Researcher: The target is a phosphatase from Gammaproteobacteria, possibly just one domain of it, and the binder is a nanobody.

Target sequence: MKVDLHTHSTVSDGELSPADLLGCACDAGVELLAITDHDTLDGYAQASSINSGCELLAGIELSTNWRSVGIHVVGLNISPDNPVLLEGIRQQKSARADRAATIAERLEKAGFPDTLAGAQLVAGKAILGRPHFATYLVESGQVKDIQTTFRKYLGRGKIGDVRENWAPLGDVIAWISAAGGHAILAHPAKYKLTNLKLEELVRDFRAEGGHALEVISGRQDSALTGRLARLAKRQGLMASAGSDFHQPSPHHAGPGEIDPLPQVCKPVWEAW

Starting nanobody: EVQLVESGGGLVQAGGSLRLSCVASGWTIINDILAWYRQPPGNERDWVATIIDYHLIYADSVKGRFTVSRDNAKNTLYLQMNSLEPEDTATYYCWDYDPDIWGQGTLVTVSS

Predicted starting complex, target first:
């Protein structure tokens, strides 16, 4: 079964509309697709009415924290109208807006007024974050270059380094479970944890009721895939796979352009 | 030991194309803030392009001609340079915010 359970549309930070993304995935031979836009079901909702040759699974990518580390949890095979999940999504959208407003307020104290509107214009439909503030400061001529924006203002420990106030990991997993879905720890290598810390994260994720580890995320080195497959098995987790597709590129996986799961893995889609 | 190494520079005629590579050793560049800079002869180092996850940002002078991309499996940052002009002549450097290091640079010369 050819799956792609992690993709992004123009609803969040991808370049293809939900309709175009679905079409591209079907043309690539994907049989089961999930559009997992950040903290919203709108990508799924926009594509769910389209009669296509492949199955669209209800999905979302929820932001959360593990200790002080920002992480993502993919919810798959969810009931998109579940009131617990919908309330959770509302909370996440509010937290994202509050963080952006706080960044702008702190940059004003550093001498850069009116950055929220400027950063929002840079972001367009993308999820507003530190990169968009950095871009605005450089393009408006207020800071010389991107390195300086991060070294002085937006980097770790600087005035614009605003802590994300996401719902706790256990709450995010509980929202997905309340919606009847499976919770997947997304792209575990992206968090740049030591092997010891990654083991702790995966253990805590499972203890909170998590179901699967994303063993394959996009174009990925086979040694890393093997390590993640063994980690999933050791921790009693199923495995998921996705392209983490955002934009067409010769250097990124397109929709469905991912390797098969290692045979040791228990694919999460076999539970459906 | 952490290291960035650029390659792919050389001599090219105006209107031509080059692809620069920047290979990281000692850590993985996944989810990093990465940038290309260039230093024209006798001038200060200028910002060219940045990639932050999937957000791509370009200096006005290169928009539409240059494309930055990242191949996480090869631990490599790329700069595709098209429609090159003599004003693009410079030593090109890659930079990673964390661990805050630069490569040694690769020279691009665009002849008229």

Where is the site?

Modeller: Numbering each chain sequentially, not by an antibody scheme, it spans the target's helical residues Pro131, His132, Thr135, Ile146, Gln147, Phe150, Arg151 and Lys190, and loops carrying Arg156, Lys192, His246, Gln247 and His252. Every structure and outcome here is computed, with no experimental confirmation.

Researcher: Do the swaps Y54I/D100S push affinity up or down?

Modeller: Sharply down, by prediction. The binder's Tyr54, in CDR2, rests against the target's His246 and His252 and forms a backbone hydrogen bond with Gln247, while Asp100 in CDR3 only grazes the target's Gln147. This candidate has no reliable placement, so its contacts are unknown, but losing the flat ring may matter.

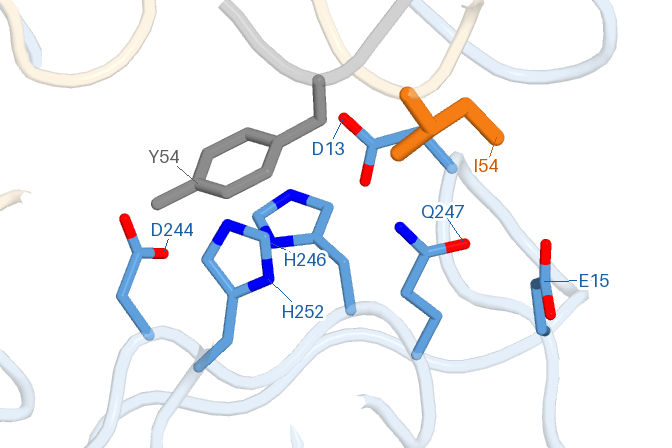
Y54I near the target's His246, Gln247 and His252, with the old side chain gray, the new one orange and target residues blue. The close-ups each come from a single predicted structure, whose polar contacts are dashed; the text counts only contacts that most of the models share.

Researcher: Predict the consequence of T28S/Y54L for target engagement.

Modeller: Probably much weaker engagement, again without a dependable pose. Thr28 in CDR1 touches the target's Lys192 and bonds to it through the backbone, which serine could also do. I suspect leucine at 54 more, and the starting sequence remains the working design.

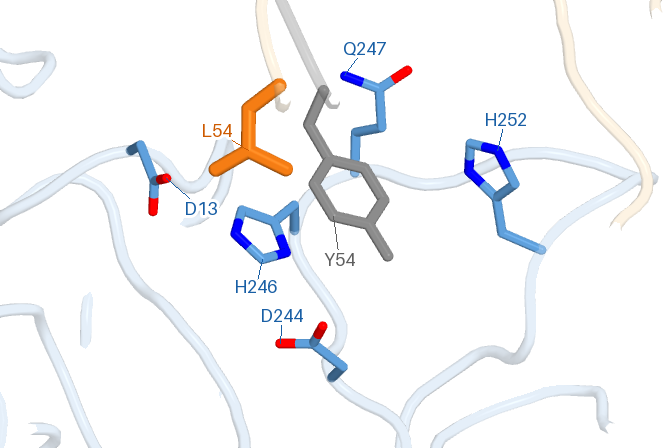
Y54L laid onto the earlier design's pose, near the target's His246, Gln247 and His252.

Researcher: After Y54F/H55F, how well does the nanobody bind?

Modeller: Better, the prediction says, so this becomes the working design. Phe54 keeps tyrosine's contacts and also leans on the target's Gln247. Its CDR2 neighbour Phe55 gives up histidine's hydrogen bond to the target's Thr135 but lies against Pro131, His132 and Thr135. A nonpolar ring plausibly suits that surface, though the swaps share the credit.

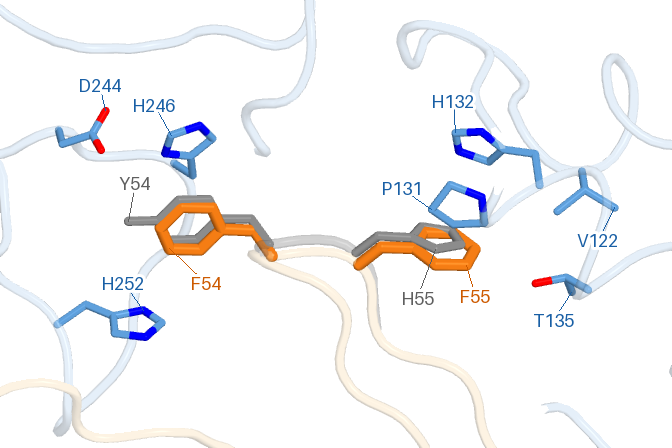
Y54F/H55F with the target's Pro131, His132, Thr135, His246 and His252.

Researcher: With I30V/F54L, would it hold the target more firmly?

Modeller: No, far less firmly in the prediction, which finds no convincing arrangement. Ile30 in CDR1 lies along the target's Lys190 and Lys192. Valine shortens it, while leucine removes the ring that meets the target's histidines; either could contribute.

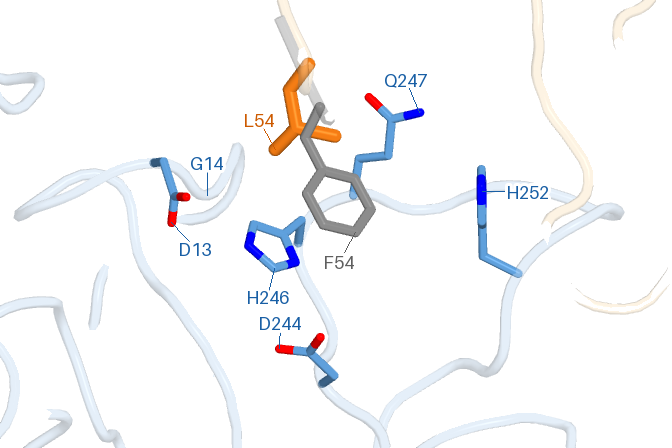
F54L beside the target's His246, Gln247 and His252.

Researcher: Would D32N/Y97V outcompete the working design?

Modeller: No, it is predicted to lose. In CDR1, neutral Asn32 cannot keep aspartate's salt bridge to the target's Lys192. In CDR3, Tyr97 covers the target's Phe150 and Gly155 and hydrogen-bonds to the Arg156 backbone, whereas valine hardly reaches Phe150. The binder's Asp100 also loses a salt bridge to Arg151.

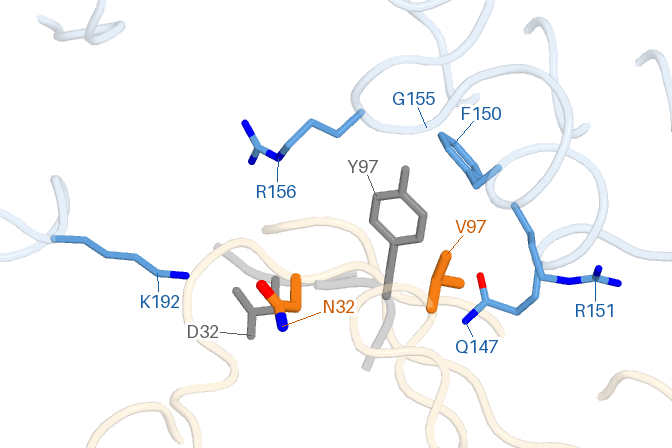
D32N/Y97V with the target's Phe150, Gly155, Arg156 and Lys192.

Researcher: Does I52L/F55I improve binding?

Modeller: No, a large predicted regression. Ile52 in CDR2 spans the target's Pro131 and Phe150, but leucine keeps only Pro131. Ile55 also loses the target's Thr135. Both replacements are hydrophobic, so shape seems to count here.

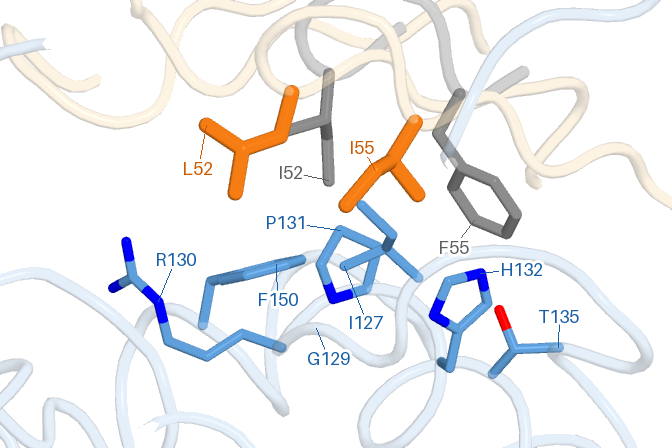
I52L/F55I among the target's Pro131, His132, Thr135 and Phe150.

Researcher: Which way does I29D/N31W move affinity?

Modeller: Steeply down, as modelled. Both sit in CDR1. Asp29 meets the target's Lys192 more closely than isoleucine does, but Trp31 only brushes Lys190, where asparagine sits snugly. The binder's Thr28 and Ile30 lose their backbone bonds to Lys192, suggesting a disturbed loop.

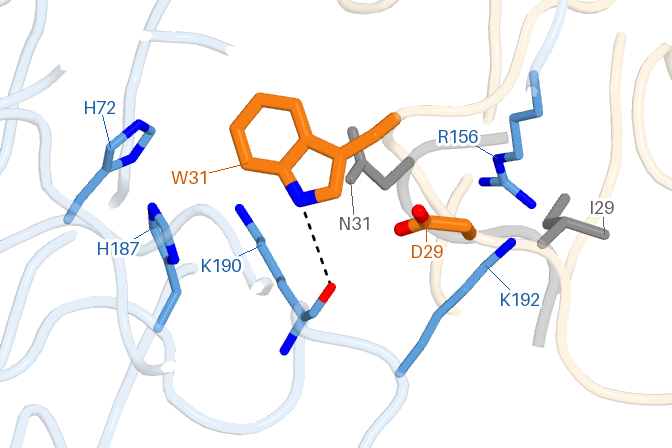
I29D/N31W near the target's His187, Lys190 and Lys192.

Researcher: What should N31F/W95N do to engagement?

Modeller: Probably weaken it greatly, and no trustworthy pose emerges. Trp95 in CDR3 normally rests on the target's Gln147. A bulky ring at binder position 31 may fit poorly beside Lys190, but its effect cannot be separated from that of Asn95.

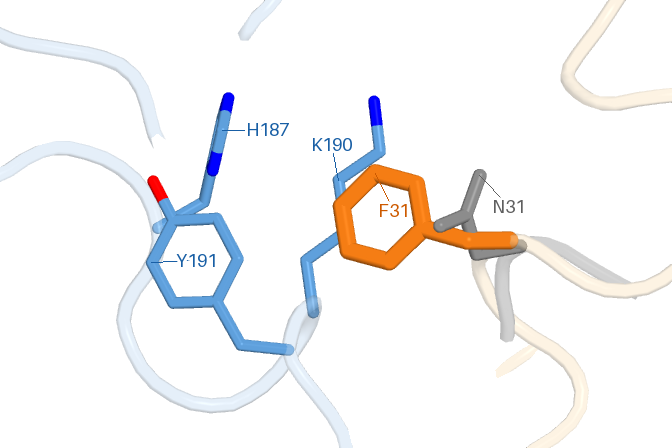
N31F laid onto the earlier design's pose, near the target's His187, Lys190 and Tyr191.

Researcher: How well does the D32L/I52Q candidate bind?

Modeller: Probably far less well, and its placement is uncertain. Leucine removes the charge that pairs with the target's Lys192, and glutamine brings a polar amide to the nonpolar Pro131 and Phe150. Both look like chemical mismatches.

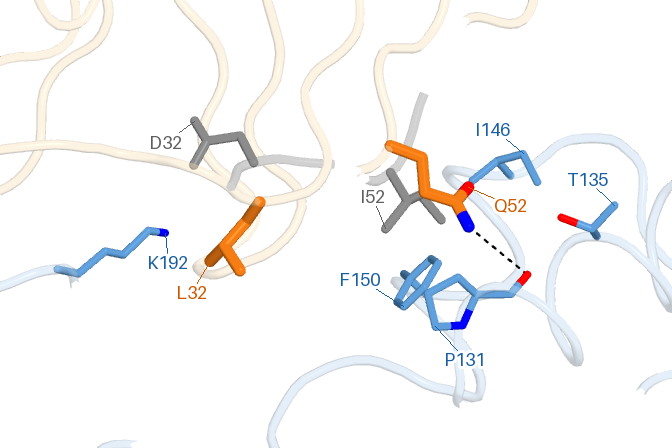
D32L/I52Q with the target's Pro131, Phe150 and Lys192.

Researcher: Would T50V/F54H give a firmer hold?

Modeller: No, a looser one is predicted. Val50 in CDR2 touches the target's Ile146 just as threonine does. His54 keeps the target's His246 but loses Gln247 and His252, so a smaller, more polar ring may cover this patch poorly.

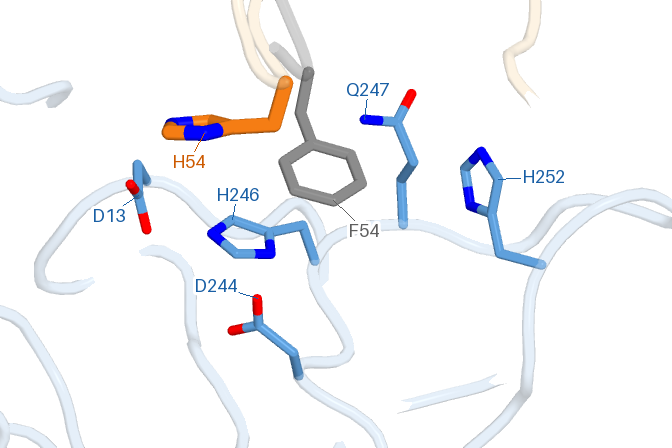
F54H near the target's His246, Gln247 and His252.

Researcher: Could F55L/W95T beat the working design?

Modeller: No, it is expected to lose badly. Leu55 leaves the target's Pro131 and His132 and only skims Thr135, while Thr95 finds no lasting partner in place of Gln147. The whole binder shifts, and CDR1 loses its backbone bonds to Lys192.

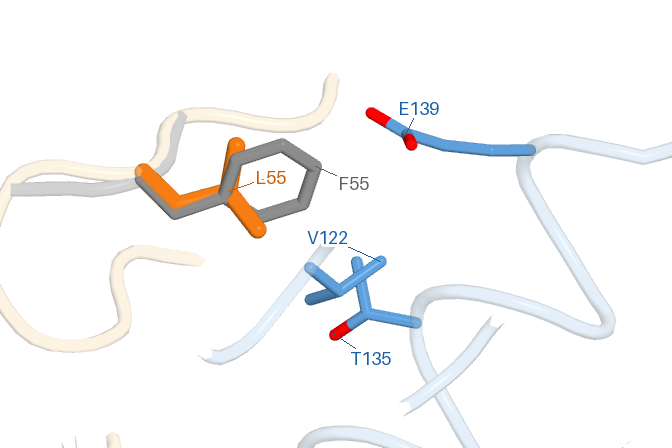
F55L, with the old binder laid onto the new pose, near the target's Val122, Thr135 and Glu139.

Researcher: Is F55L/D100K an improvement?

Modeller: No, a severe predicted regression, with no credible pose. Besides removing the binder's ring at 55, it replaces the aspartate paired with the target's Arg151 by a lysine, which would likely be repelled.

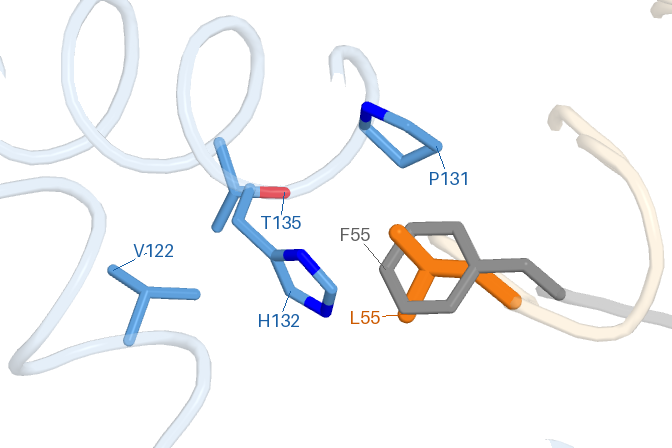
F55L beside the target's Val122, Pro131, His132 and Thr135.

Researcher: Does F54H/F55H raise or lower affinity?

Modeller: It lowers predicted affinity a great deal. His54 hydrogen-bonds to the target's His246 but lets go of Gln247 and His252. His55 leaves its usual patch to bond with the target's Val122 backbone, and the binder's Asp53 loses a salt bridge to Lys190. The new hydrogen bonds apparently cannot repay these losses.

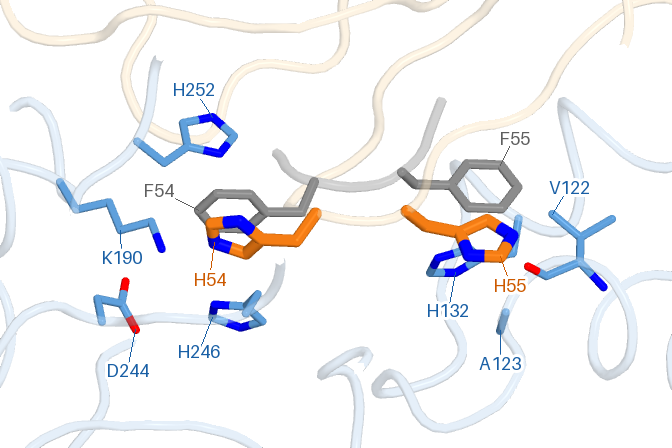
F54H/F55H with the target's Val122, His132, His246 and His252.

Researcher: What do you expect of I30A/F55H for engagement?

Modeller: Probably weaker engagement. Little Ala30 scarcely reaches the target's Lys190 and Lys192 and lacks isoleucine's backbone bond. His55 touches the target's Pro131 and hydrogen-bonds to Thr135, but misses His132. Fresh framework contacts with the target's Arg219 and His251 seem not to compensate.

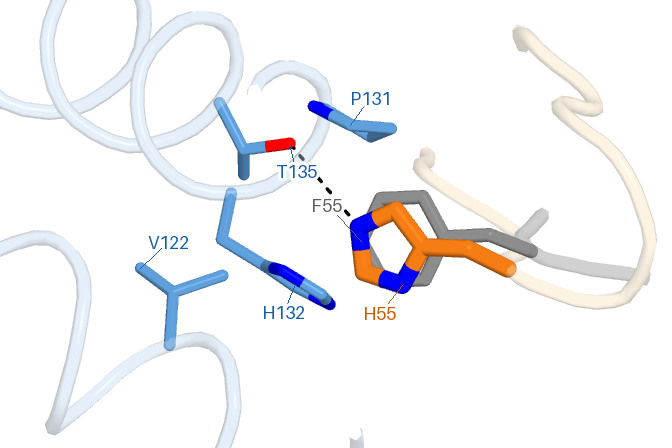
F55H near the target's Pro131, His132 and Thr135.

Researcher: And how does it bind after I29F/F55Y?

Modeller: Probably much less well. Phe29 loses isoleucine's faint contact with the target's Lys192, and neighbouring Thr28 detaches from that lysine too. Tyr55 keeps the target's Pro131 and His132 but trades Thr135 for Asp13, perhaps because its hydroxyl needs extra room.

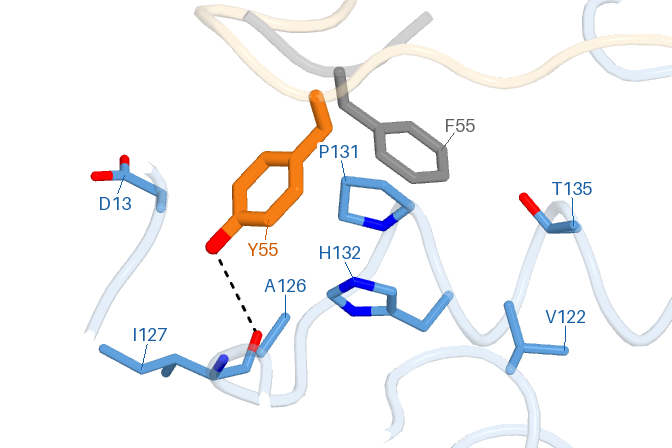
F55Y with the target's Asp13, Pro131, His132 and Thr135.

Researcher: Would F54Y/W95T hold on more firmly?

Modeller: Yes, more firmly by prediction, and it becomes the working design. Tyr54 keeps phenylalanine's contacts. Thr95 exchanges tryptophan's contact with the target's Gln147 for a hydrogen bond to Arg151. The binder's Ala35 now meets Gln147 and its Tyr97 meets Arg151, although Trp102 loses touch with Gln147 and Tyr37 loses its hydrogen bond there. Neither swap is isolated, and Thr95 fares poorly alongside Leu55, so context appears to matter.

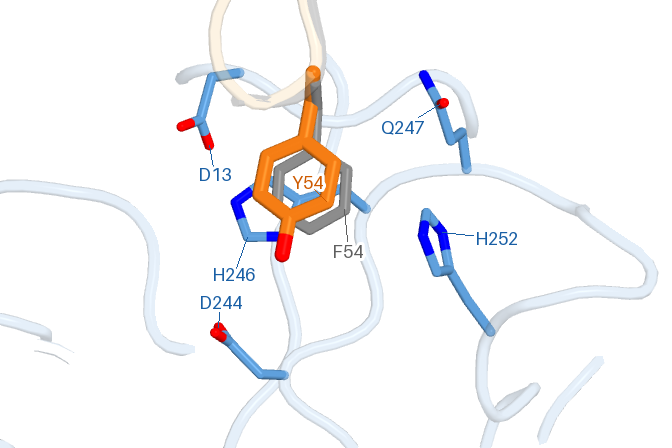
F54Y beside the target's His246, Gln247 and His252.

Researcher: Would T95N/Y97F outcompete that one?

Modeller: No, it would probably lose heavily, and its position on the target is unresolved. Both CDR3 swaps remove a hydroxyl, from the threonine bonded to the target's Arg151 and the tyrosine bonded to the Arg156 backbone. Those bonds may help anchor the loop.

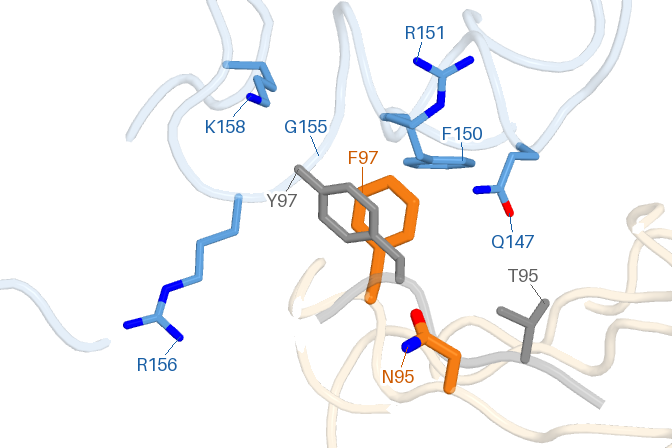
T95N/Y97F near the target's Phe150, Arg151, Gly155 and Arg156.

Researcher: Which design comes out best overall?

Modeller: The one carrying H55F/W95T relative to the start, with tyrosine back at 54. It is predicted to bind far better than the starting nanobody, though its interface is only moderately certain.

Final sequence: EVQLVESGGGLVQAGGSLRLSCVASGWTIINDILAWYRQPPGNERDWVATIIDYFLIYADSVKGRFTVSRDNAKNTLYLQMNSLEPEDTATYYCTDYDPDIWGQGTLVTVSS

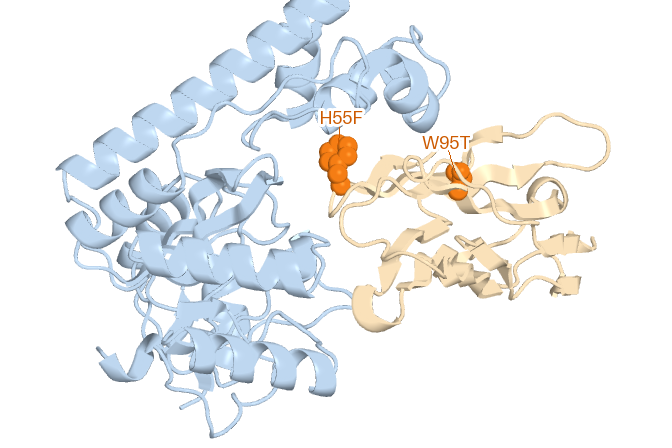
The final complex, with the target pale blue, the binder pale orange and side chains that differ from the start as orange spheres.

Researcher: So what does this target want from a binder?

Modeller: The predictions favor two aromatic rings in CDR2: tyrosine or phenylalanine at 54 against the target's His246, Gln247 and His252, and phenylalanine at 55 against Pro131, His132 and Thr135. Beside them, the binder's Ile52 bridges Pro131 and Phe150.

The target's basic residues favor acidic and hydrogen-bonding partners. The binder's Asp32 pairs with Lys192, Asp53 with Lys190, Asp98 with Arg156 and Asp100 with Arg151. Its Ile30 and Asn31 line the lysines, Thr95 bonds to Arg151, and Tyr97 covers Phe150 while bonding to the Arg156 backbone.

The predictions disfavor aliphatic side chains at binder positions 54 and 55, histidine at 54, bulky rings at 29 or 31, shrinking Ile30, and losing the charge at 32 or the tyrosine at 97. Because every candidate carries paired swaps, each of these preferences is an inference.